# A Nanobody Against a Bacteroidales Thioesterase

Start with one glutamate, on a helix of our target, a thioesterase family protein from a Bacteroidales bacterium. A tyrosine, a tryptophan and an arginine from our starting nanobody all converge on its carboxylate. The structures and outcomes I describe are computed predictions, and real binding may differ.

Here is the target: MKPSLTIDLHLEKKIKSEAKHSAMSYGSGLVDVFSTPAMVAHMEQTCNELLLEHMEETETSVGIEICVKHVKATPIGDYITCKAKITEIVKNKITFSVESYDSKGKIGEGIHKRAIINKELFLQGLKN

Here is the starting nanobody: EVQLVESGGGLVQAGGSLRLSCVASGIILKNNVMAWYRQPPGNERDWVATIVDEGTSYADSVKGRFTVSRDNAKNTLYLQMNSLEPEDTATYYCWDRNNRIWGQGTLVTVSS

In silico complex, binder last:
Amino acid sequence: MKPSLTIDLHLEKKIKSEAKHSAMSYGSGLVDVFSTPAMVAHMEQTCNELLLEHMEETETSVGIEICVKHVKATPIGDYITCKAKITEIVKNKITFSVESYDSKGKIGEGIHKRAIINKELFLQGLKN
Amino acid sequence: EVQLVESGGGLVQAGGSLRLSCVASGIILKNNVMAWYRQPPGNERDWVATIVDEGTSYADSVKGRFTVSRDNAKNTLYLQMNSLEPEDTATYYCWDRNNRIWGQGTLVTVSS
């Protein structure tokens, strides 16, 4: 973990919702809207990318907790913005606030936690 | 050959502004995680700012004064530096995280 890793670091990430993001495509619903699994994936990607310049070359991060509400439906074709901010750092565990917006306002929010780990040691541990 | 070439550094008085450019060749910057770093004289290279797509992240010491941006058509990363302070004196480096490539740096000197 680098010294530049501090509370209140933030990143926004914008994507266009496409058919691959729909509830029908994930099998999580019968309506062709931006899905909850796609929102979660976008939130995790945003948090991971926020960390990239603040980790050592031998490190990576893994998601360990996601607790969010998806409170508004968004039609496919609209843009989604995720806002991620670091709210807590305890040893190697990083807590984020995450919020997602479409063109009309907030569509979801919650918390995400990631652990920064040594990549090779983590992968070796999975083989046992 | 893959290169990042920084330009726009120079001598400026405190309170002044500069715009740094980083032109890429042999790679495409679009969709890459790009960053600016700086190395003050006699010190280590410090993170300044990151850009991912349209999203940006800044070190506390430059927040509100510096703006990172990119022009995909020109394959160029920018750092707009306003309200410069003597503590901003450093060699500024462009970093492409995806390709793990540094530029050669451009010197910024801020006089009091």
């Amino acid at each position: 973990m680098k010294p530049s890793l501090t509370i209140d670091l933030h990143l926004e990430k914008k994507i266009k919702s496409e058919a691959k993001h729909s509830a029908m495509s994930y099998g999580s619903g019968l309506v062709d809207v931006f899905s909850t699994p796609a929102m979660v994936a976008h939130m995790e990607q945003t948090c991971n990318e926020l960390l990239l310049e603040h980790m050592e070359e031998t490190e990576t991060s893994v998601g360990i907790e996601i607790c969010v509400k998806h409170v508004k439906a968004t039609p496919i074709g609209d843009y989604i913005t995720c806002k991620a901010k670091i709210t807590e750092i305890v040893k190697n565990k990083i807590t984020f606030s995450v919020e997602s917006y479409d063109s009309k306002g907030k569509i979801g929010e919650g918390i995400h936690k990631r652990a920064i780990i040594n990549k090779e040691l983590f992968l070796q541990g999975l083989k046992n | 050959e893959v290169q990042l070439v920084e330009s726009g550094g120079g001598l400026v008085q405190a309170g002044g502004s500069l715009r740094l450019s980083c032109v890429a060749s042999g790679i495409i910057l679009k969709n890459n995680v790009m960053a600016w770093y700086r190395q003050p004289p006699g010190n280590e290279r410090d993170w300044v700012a990151t850009i991912v797509d349209e999203g940006t992240s800044y070190a506390d010491s430059v927040k509100g004064r510096f703006t990172v941006s990119r022009d995909n058509a020109k394959n160029t990363l920018y750092l707009q530096m306003n309200s410069l302070e003597p503590e901003d004196t450093a060699t500024y480096y462009c970093w492409d995280r995806n390709n793990r490539i540094w530029g050669q740096g451009t010197l910024v000197t801020v006089s009091s």

I number sequentially along each chain, without an antibody numbering scheme. Our glutamate is target E53. It accepts hydrogen bonds from binder Y37 in the framework and W95 in CDR3, and forms a salt bridge with binder R97. Nearby, framework W47 rests against target S4, L9, E53 and H54, while CDR2 runs alongside the target strand from L9 to K14. I compare each design with the running best, initially this starting sequence.

## CDR2 and the target strand

Here's my read on G55S, in CDR2: probably a large loss in predicted affinity. The glycine only grazes target L11 and E12, and with serine the nanobody has no reliable placement. Adding a side chain may disturb the loop in this setting, but the contacts don't tell us how.

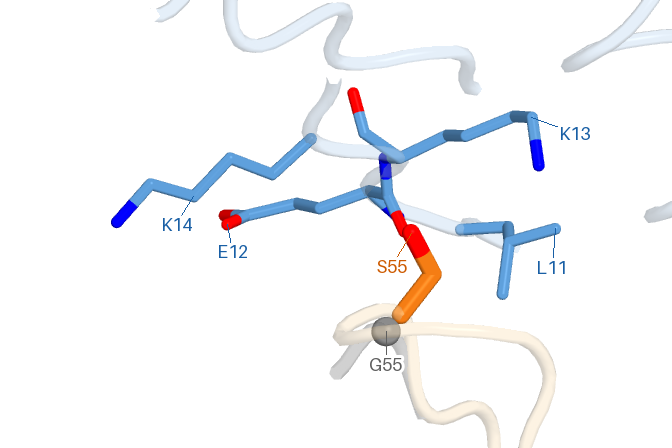
G55S is overlaid on the earlier pose by target L11 through K14, with the old side chain gray, the new one orange and the target's residues blue. Only one of the repeated predictions is pictured each time, with dashes for its possible hydrogen bonds; the description keeps to bonds found in a majority of the models.

For T50H+R97M, the predicted outcome is a large loss of affinity. Binder T50, in CDR2, just reaches target E53, while R97 pairs with that glutamate and hydrogen-bonds to the backbone of target L52. Methionine can do neither job, and no convincing complex emerges, though I can't separate the two substitutions.

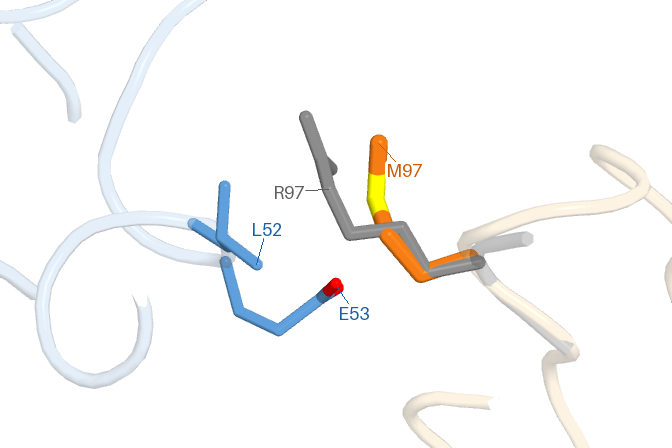
R97M is overlaid on the earlier pose beside target L52 and E53.

Once E54T is in the sequence, affinity is expected to stay about the same. This CDR2 glutamate brushes target K14, and threonine makes no lasting contact. Opposite charges can look useful, but this pair apparently contributes little. We keep the starting sequence.

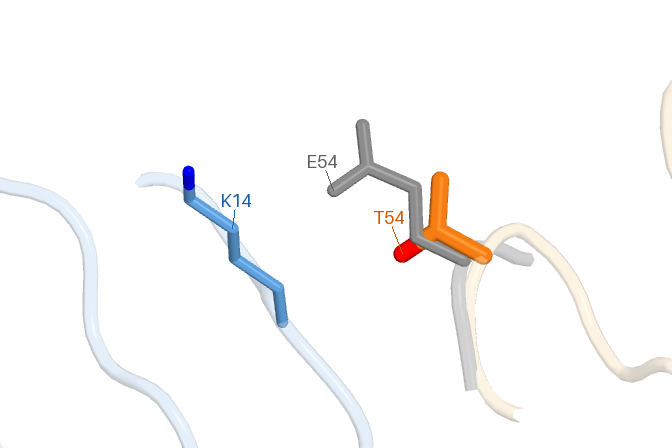
E54T appears with target K14.

My read on G55M is that modelled affinity falls sharply. A long, flexible side chain replaces the glycine beside target L11 and E12, and the pose becomes uncertain. Having a leucine nearby evidently doesn't guarantee that added hydrophobic surface will find a fit.

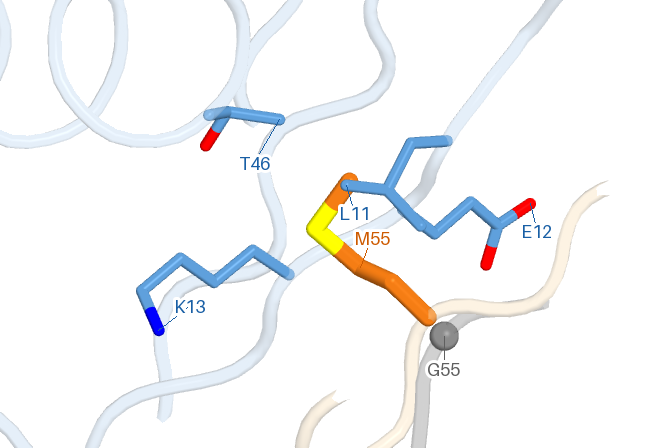
G55M is placed on the earlier pose among target L11, E12, K13 and T46.

For T50R+G55S, both in CDR2, the prediction is a large loss. The original residues lightly touch target E53 and the strand, respectively. You might expect arginine to pair with the glutamate, but there is no dependable pose to support that idea. G55S is already costly alone, so arginine's share is unclear.

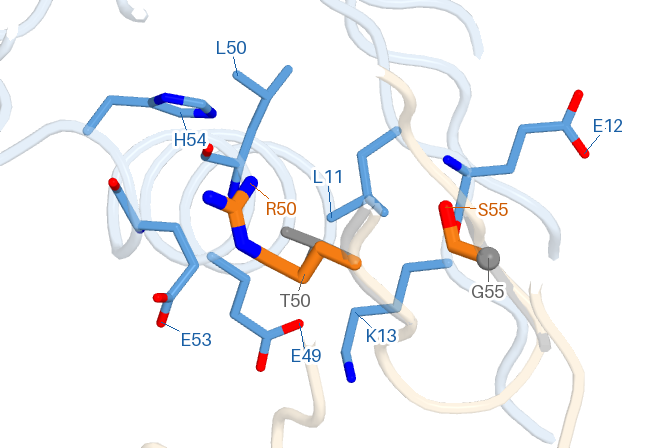
T50R+G55S is overlaid on the earlier pose, with target residues including L11, E12, E49 and E53.

With T56V in CDR2, predicted affinity is higher. Threonine and valine both skim target H10 and L11, so the contacts don't explain the gain. Swapping a hydroxyl for a methyl preserves the branched shape and might suit the neighboring leucine. T56V carries forward into our new running best.

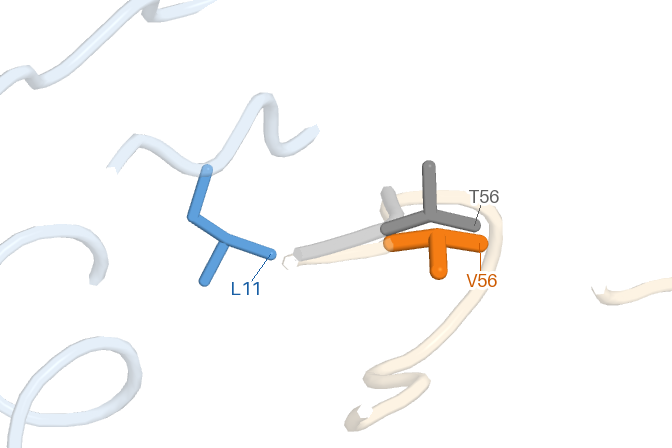
T56V appears beside target L11.

Here's my read on G55N+Y58W: a steep drop in computed affinity. Binder G55 has only glancing contact with target L11 and E12, as Y58 does with target L9. Both CDR2 positions become larger, and the nanobody no longer settles into a clear pose. Either substitution could be responsible.

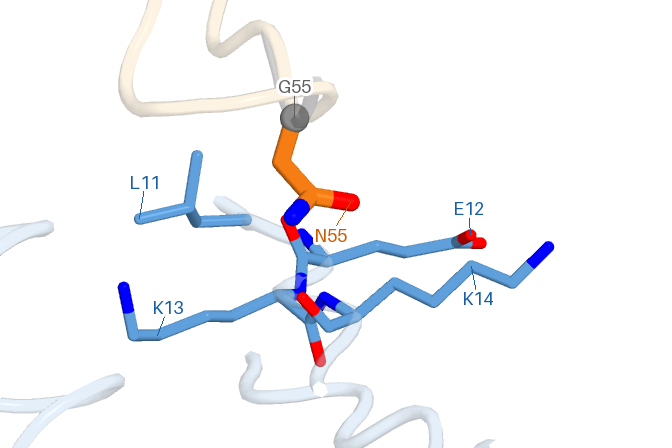
G55N is set on the earlier pose alongside target L11 through K14.

## CDR2 and CDR3 across strand and helix

For V56W+R97M, the predicted outcome is a loss of affinity, and the nanobody sits differently. Binder position 56 leaves target H10 and L11 to brush N118 and L121. Position 97 gives up its polar bonds to target L52 and E53, and the methionine lies against target M1 and L5, plausible company for a nonpolar side chain.

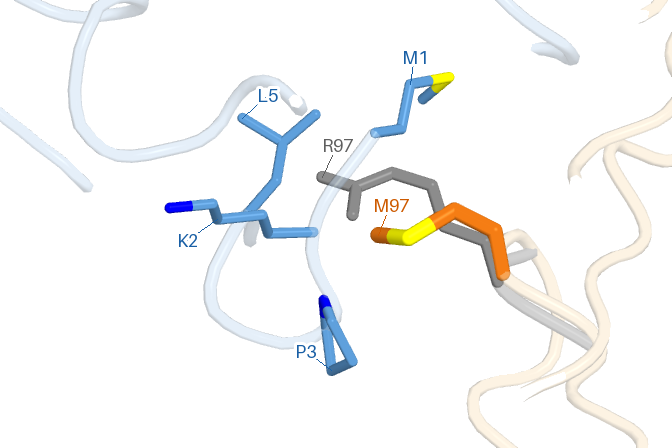
R97M appears by target M1, K2, P3 and L5, with the old binder overlaid on the new pose.

Once G55Q+R97M is in place, expected affinity is roughly unchanged. Yet the pose shifts: binder Q55 rests on target L121, away from L11 and E12, and M97 again trades the helix for target M1 and L5. Similar outcomes can therefore conceal different interfaces. The T56V design remains the running best.

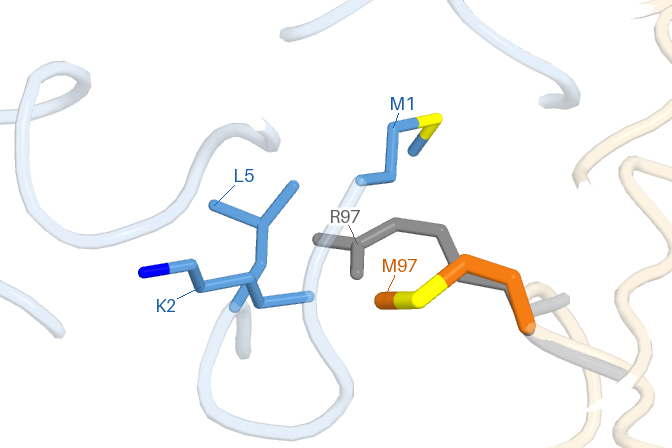
R97M appears by target M1, K2 and L5, with the old binder overlaid on the new pose.

My read on G55S, now on top of T56V, is a large predicted loss. The nanobody changes position, and the light contact with target L11 and E12 gives way to a faint one with target L121. Valine next door is apparently not enough to seat this serine on the strand.

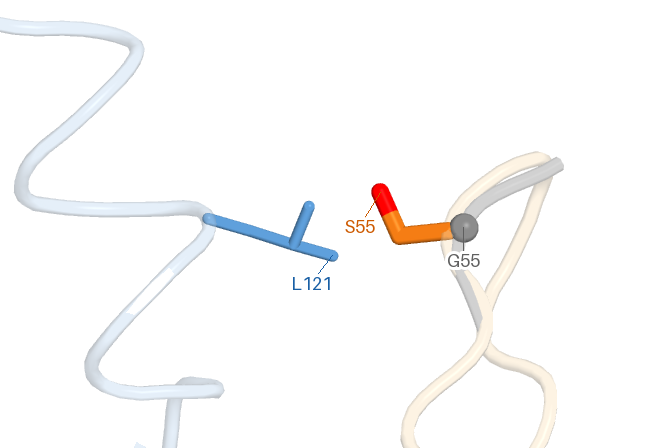
G55S appears near target L121, with the old binder overlaid on the new pose.

For D53L+V56G, the computed outcome is much weaker binding, with no trustworthy pose. Binder D53, in CDR2, forms a salt bridge with target K13 but also sits near the like charge of target E49. Leucine removes both attraction and repulsion, while glycine removes the side chain beside target H10 and L11 and may loosen the loop.

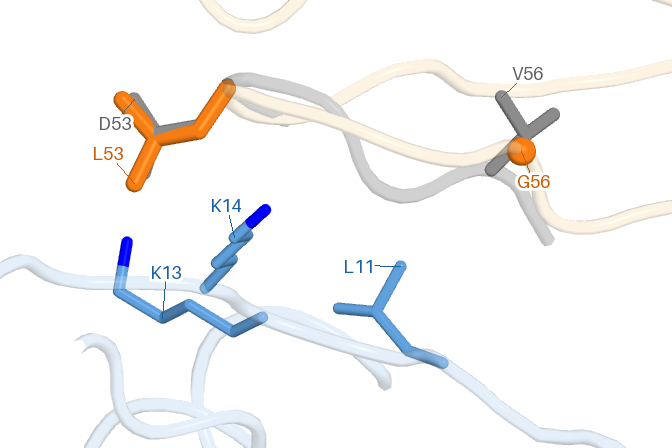
D53L+V56G is overlaid on the earlier pose by target L11, K13 and K14.

Put in S57R+R97H, and predicted affinity is far lower. Binder S57 hydrogen-bonds to the backbone of target H10, while R97 holds target L52 and E53, so both parts of the site are affected. The variant has no clear placement. Arginine may crowd the strand, and histidine, shorter and mostly neutral, may replace the salt bridge poorly.

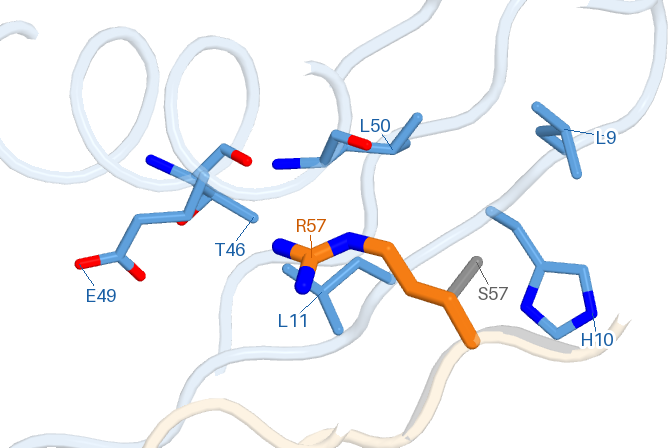
S57R is placed on the earlier pose, with target residues including L9, H10, L11 and E49.

## CDR1, CDR2 and their target neighbors

Here's my read on V33F+G55Y: a large loss in modelled affinity. Binder V33, in CDR1, leans on target L52, and G55 lies by target L11 and E12. With two aromatic rings added, the complex is poorly defined. Crowding is possible, but I can't assign it to either ring.

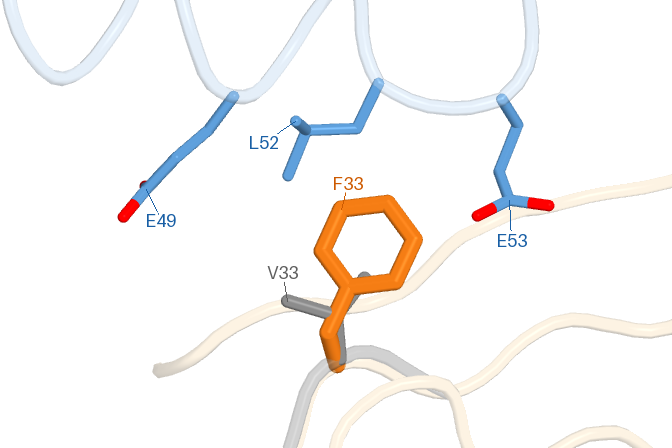
V33F is overlaid on the earlier pose by target E49, L52 and E53.

For V56I+S57L, the prediction is a major loss, again without a reliable pose. Isoleucine is a modest change at a position that only skims target H10 and L11. Leucine adds bulk and removes the hydroxyl where binder S57 bonds to the target H10 backbone. I suspect the leucine, although this design doesn't isolate it.

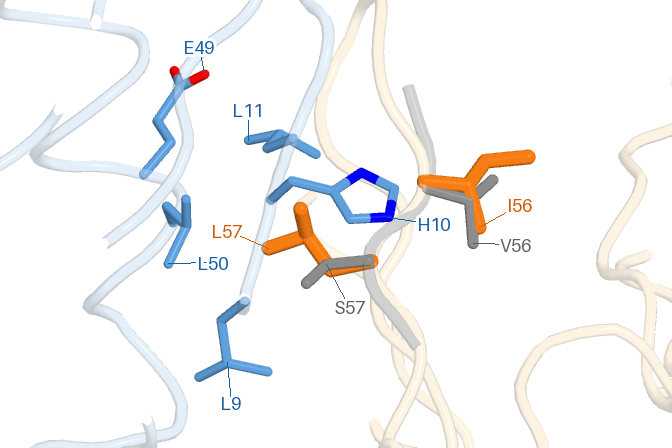
V56I+S57L is set on the earlier pose near target L9, H10, L11, E49 and L50.

Once T50R+V56Q is in, expected affinity is much lower. Where binder T50 rests against target E53, arginine forms salt bridges with both E49 and E53 and contacts L52. Binder Q56 exchanges its predecessor's light contacts for a backbone-to-backbone hydrogen bond with target K14. These attractive contacts belong to a different pose, and they don't account for the loss.

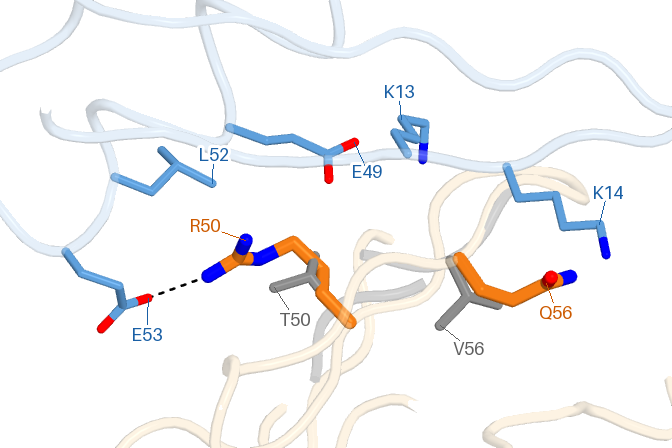
T50R+V56Q appears with target K13, K14, E49, L52 and E53, with the old binder overlaid on the new pose.

My read on V33H+G55S is a gain in predicted affinity. Histidine keeps valine's contact with target L52 and adds hydrogen bonds to target E49 and E53, a sensible role for a polar ring facing carboxylates. Binder S55 now sits against target E12, which glycine only grazes, and hydrogen-bonds to its backbone.

The neighbors adjust too. Binder D53 trades its salt bridge with target K13 for a hydrogen bond to the K14 backbone, and binder T50 stops resting on target E53. Since G55S alone fares badly on this same background, I infer that histidine helps put the serine in a useful position. Both substitutions join the running best.

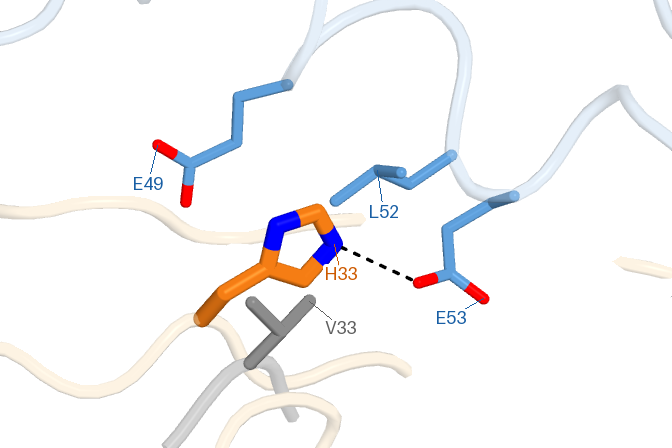
V33H appears with target E49, L52 and E53.

## CDR1 and CDR3

For N31E+R100K, the predicted outcome is a gain of affinity. Neither binder position, 31 in CDR1 or 100 in CDR3, has a steady target contact before or after; the starting salt bridge from R100 to target E57 is already absent. Binder A35 also loses its packing against target E53. The contacts leave this gain unexplained, and the pair carries forward.

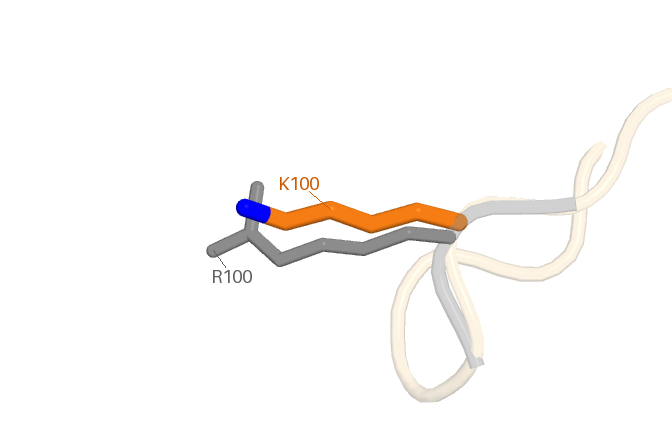
R100K is shown with no target residue close enough to draw.

With R97L in the sequence, computed affinity is far lower, and the pose is unresolved. Leucine could offer nonpolar contact with target L52, but its side chain can't reproduce arginine's hydrogen bond to that backbone or the salt bridge with target E53. This lone substitution suggests that those interactions matter for this pose. We keep R97.

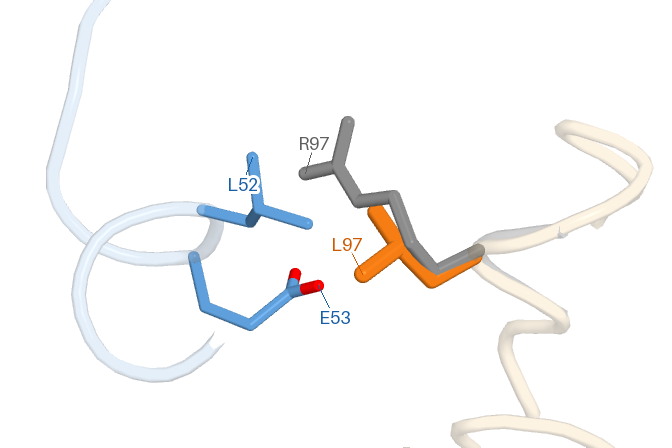
R97L is overlaid on the earlier pose beside target L52 and E53.

## The interface as a whole

The overall best design is N31E+V33H+G55S+T56V+R100K. It has a confidently modelled interface and is predicted to bind far better than the starting nanobody.

Here is its sequence: EVQLVESGGGLVQAGGSLRLSCVASGIILKENHMAWYRQPPGNERDWVATIVDESVSYADSVKGRFTVSRDNAKNTLYLQMNSLEPEDTATYYCWDRNNKIWGQGTLVTVSS

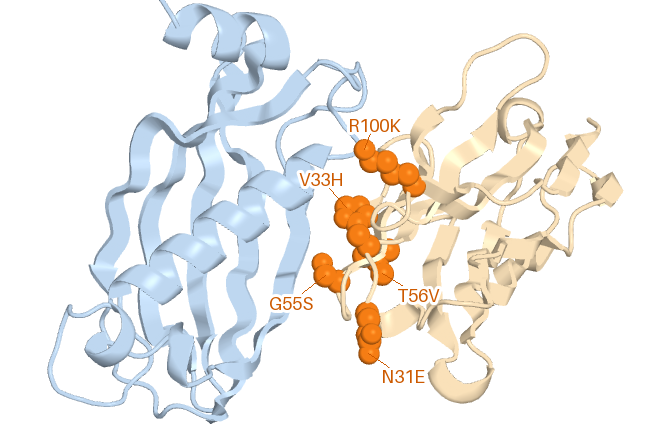
The whole final complex shows the target in pale blue, the binder in pale orange and the side chains that differ from the start as orange spheres.

So what does this target want? At the helix, the predictions favor surrounding target E53 with hydrogen-bond donors and a positive charge: binder H33, Y37, W95 and R97, with H33 also bonding to target E49. Binder W47 supplies a broad aromatic surface, and V52 a compact nonpolar one against target L11 and E49.

Along the strand, they favor small polar side chains. Binder D53 and S55 bond to the target backbone at K14 and E12, and binder S57 rests on target H10. Serine at 55 is favored only together with H33. Valine is preferred to threonine at binder position 56, and E31 and K100 are favored as a pair, for unclear reasons.

The predictions argue against removing R97 if you want to retain this pose, and against adding bulk to CDR2. No design with a large replacement at binder position 50 or 55 through 58 improves predicted affinity, although most of those substitutions come in pairs. And when a substitution offers new salt bridges, check whether the whole nanobody has moved to make them.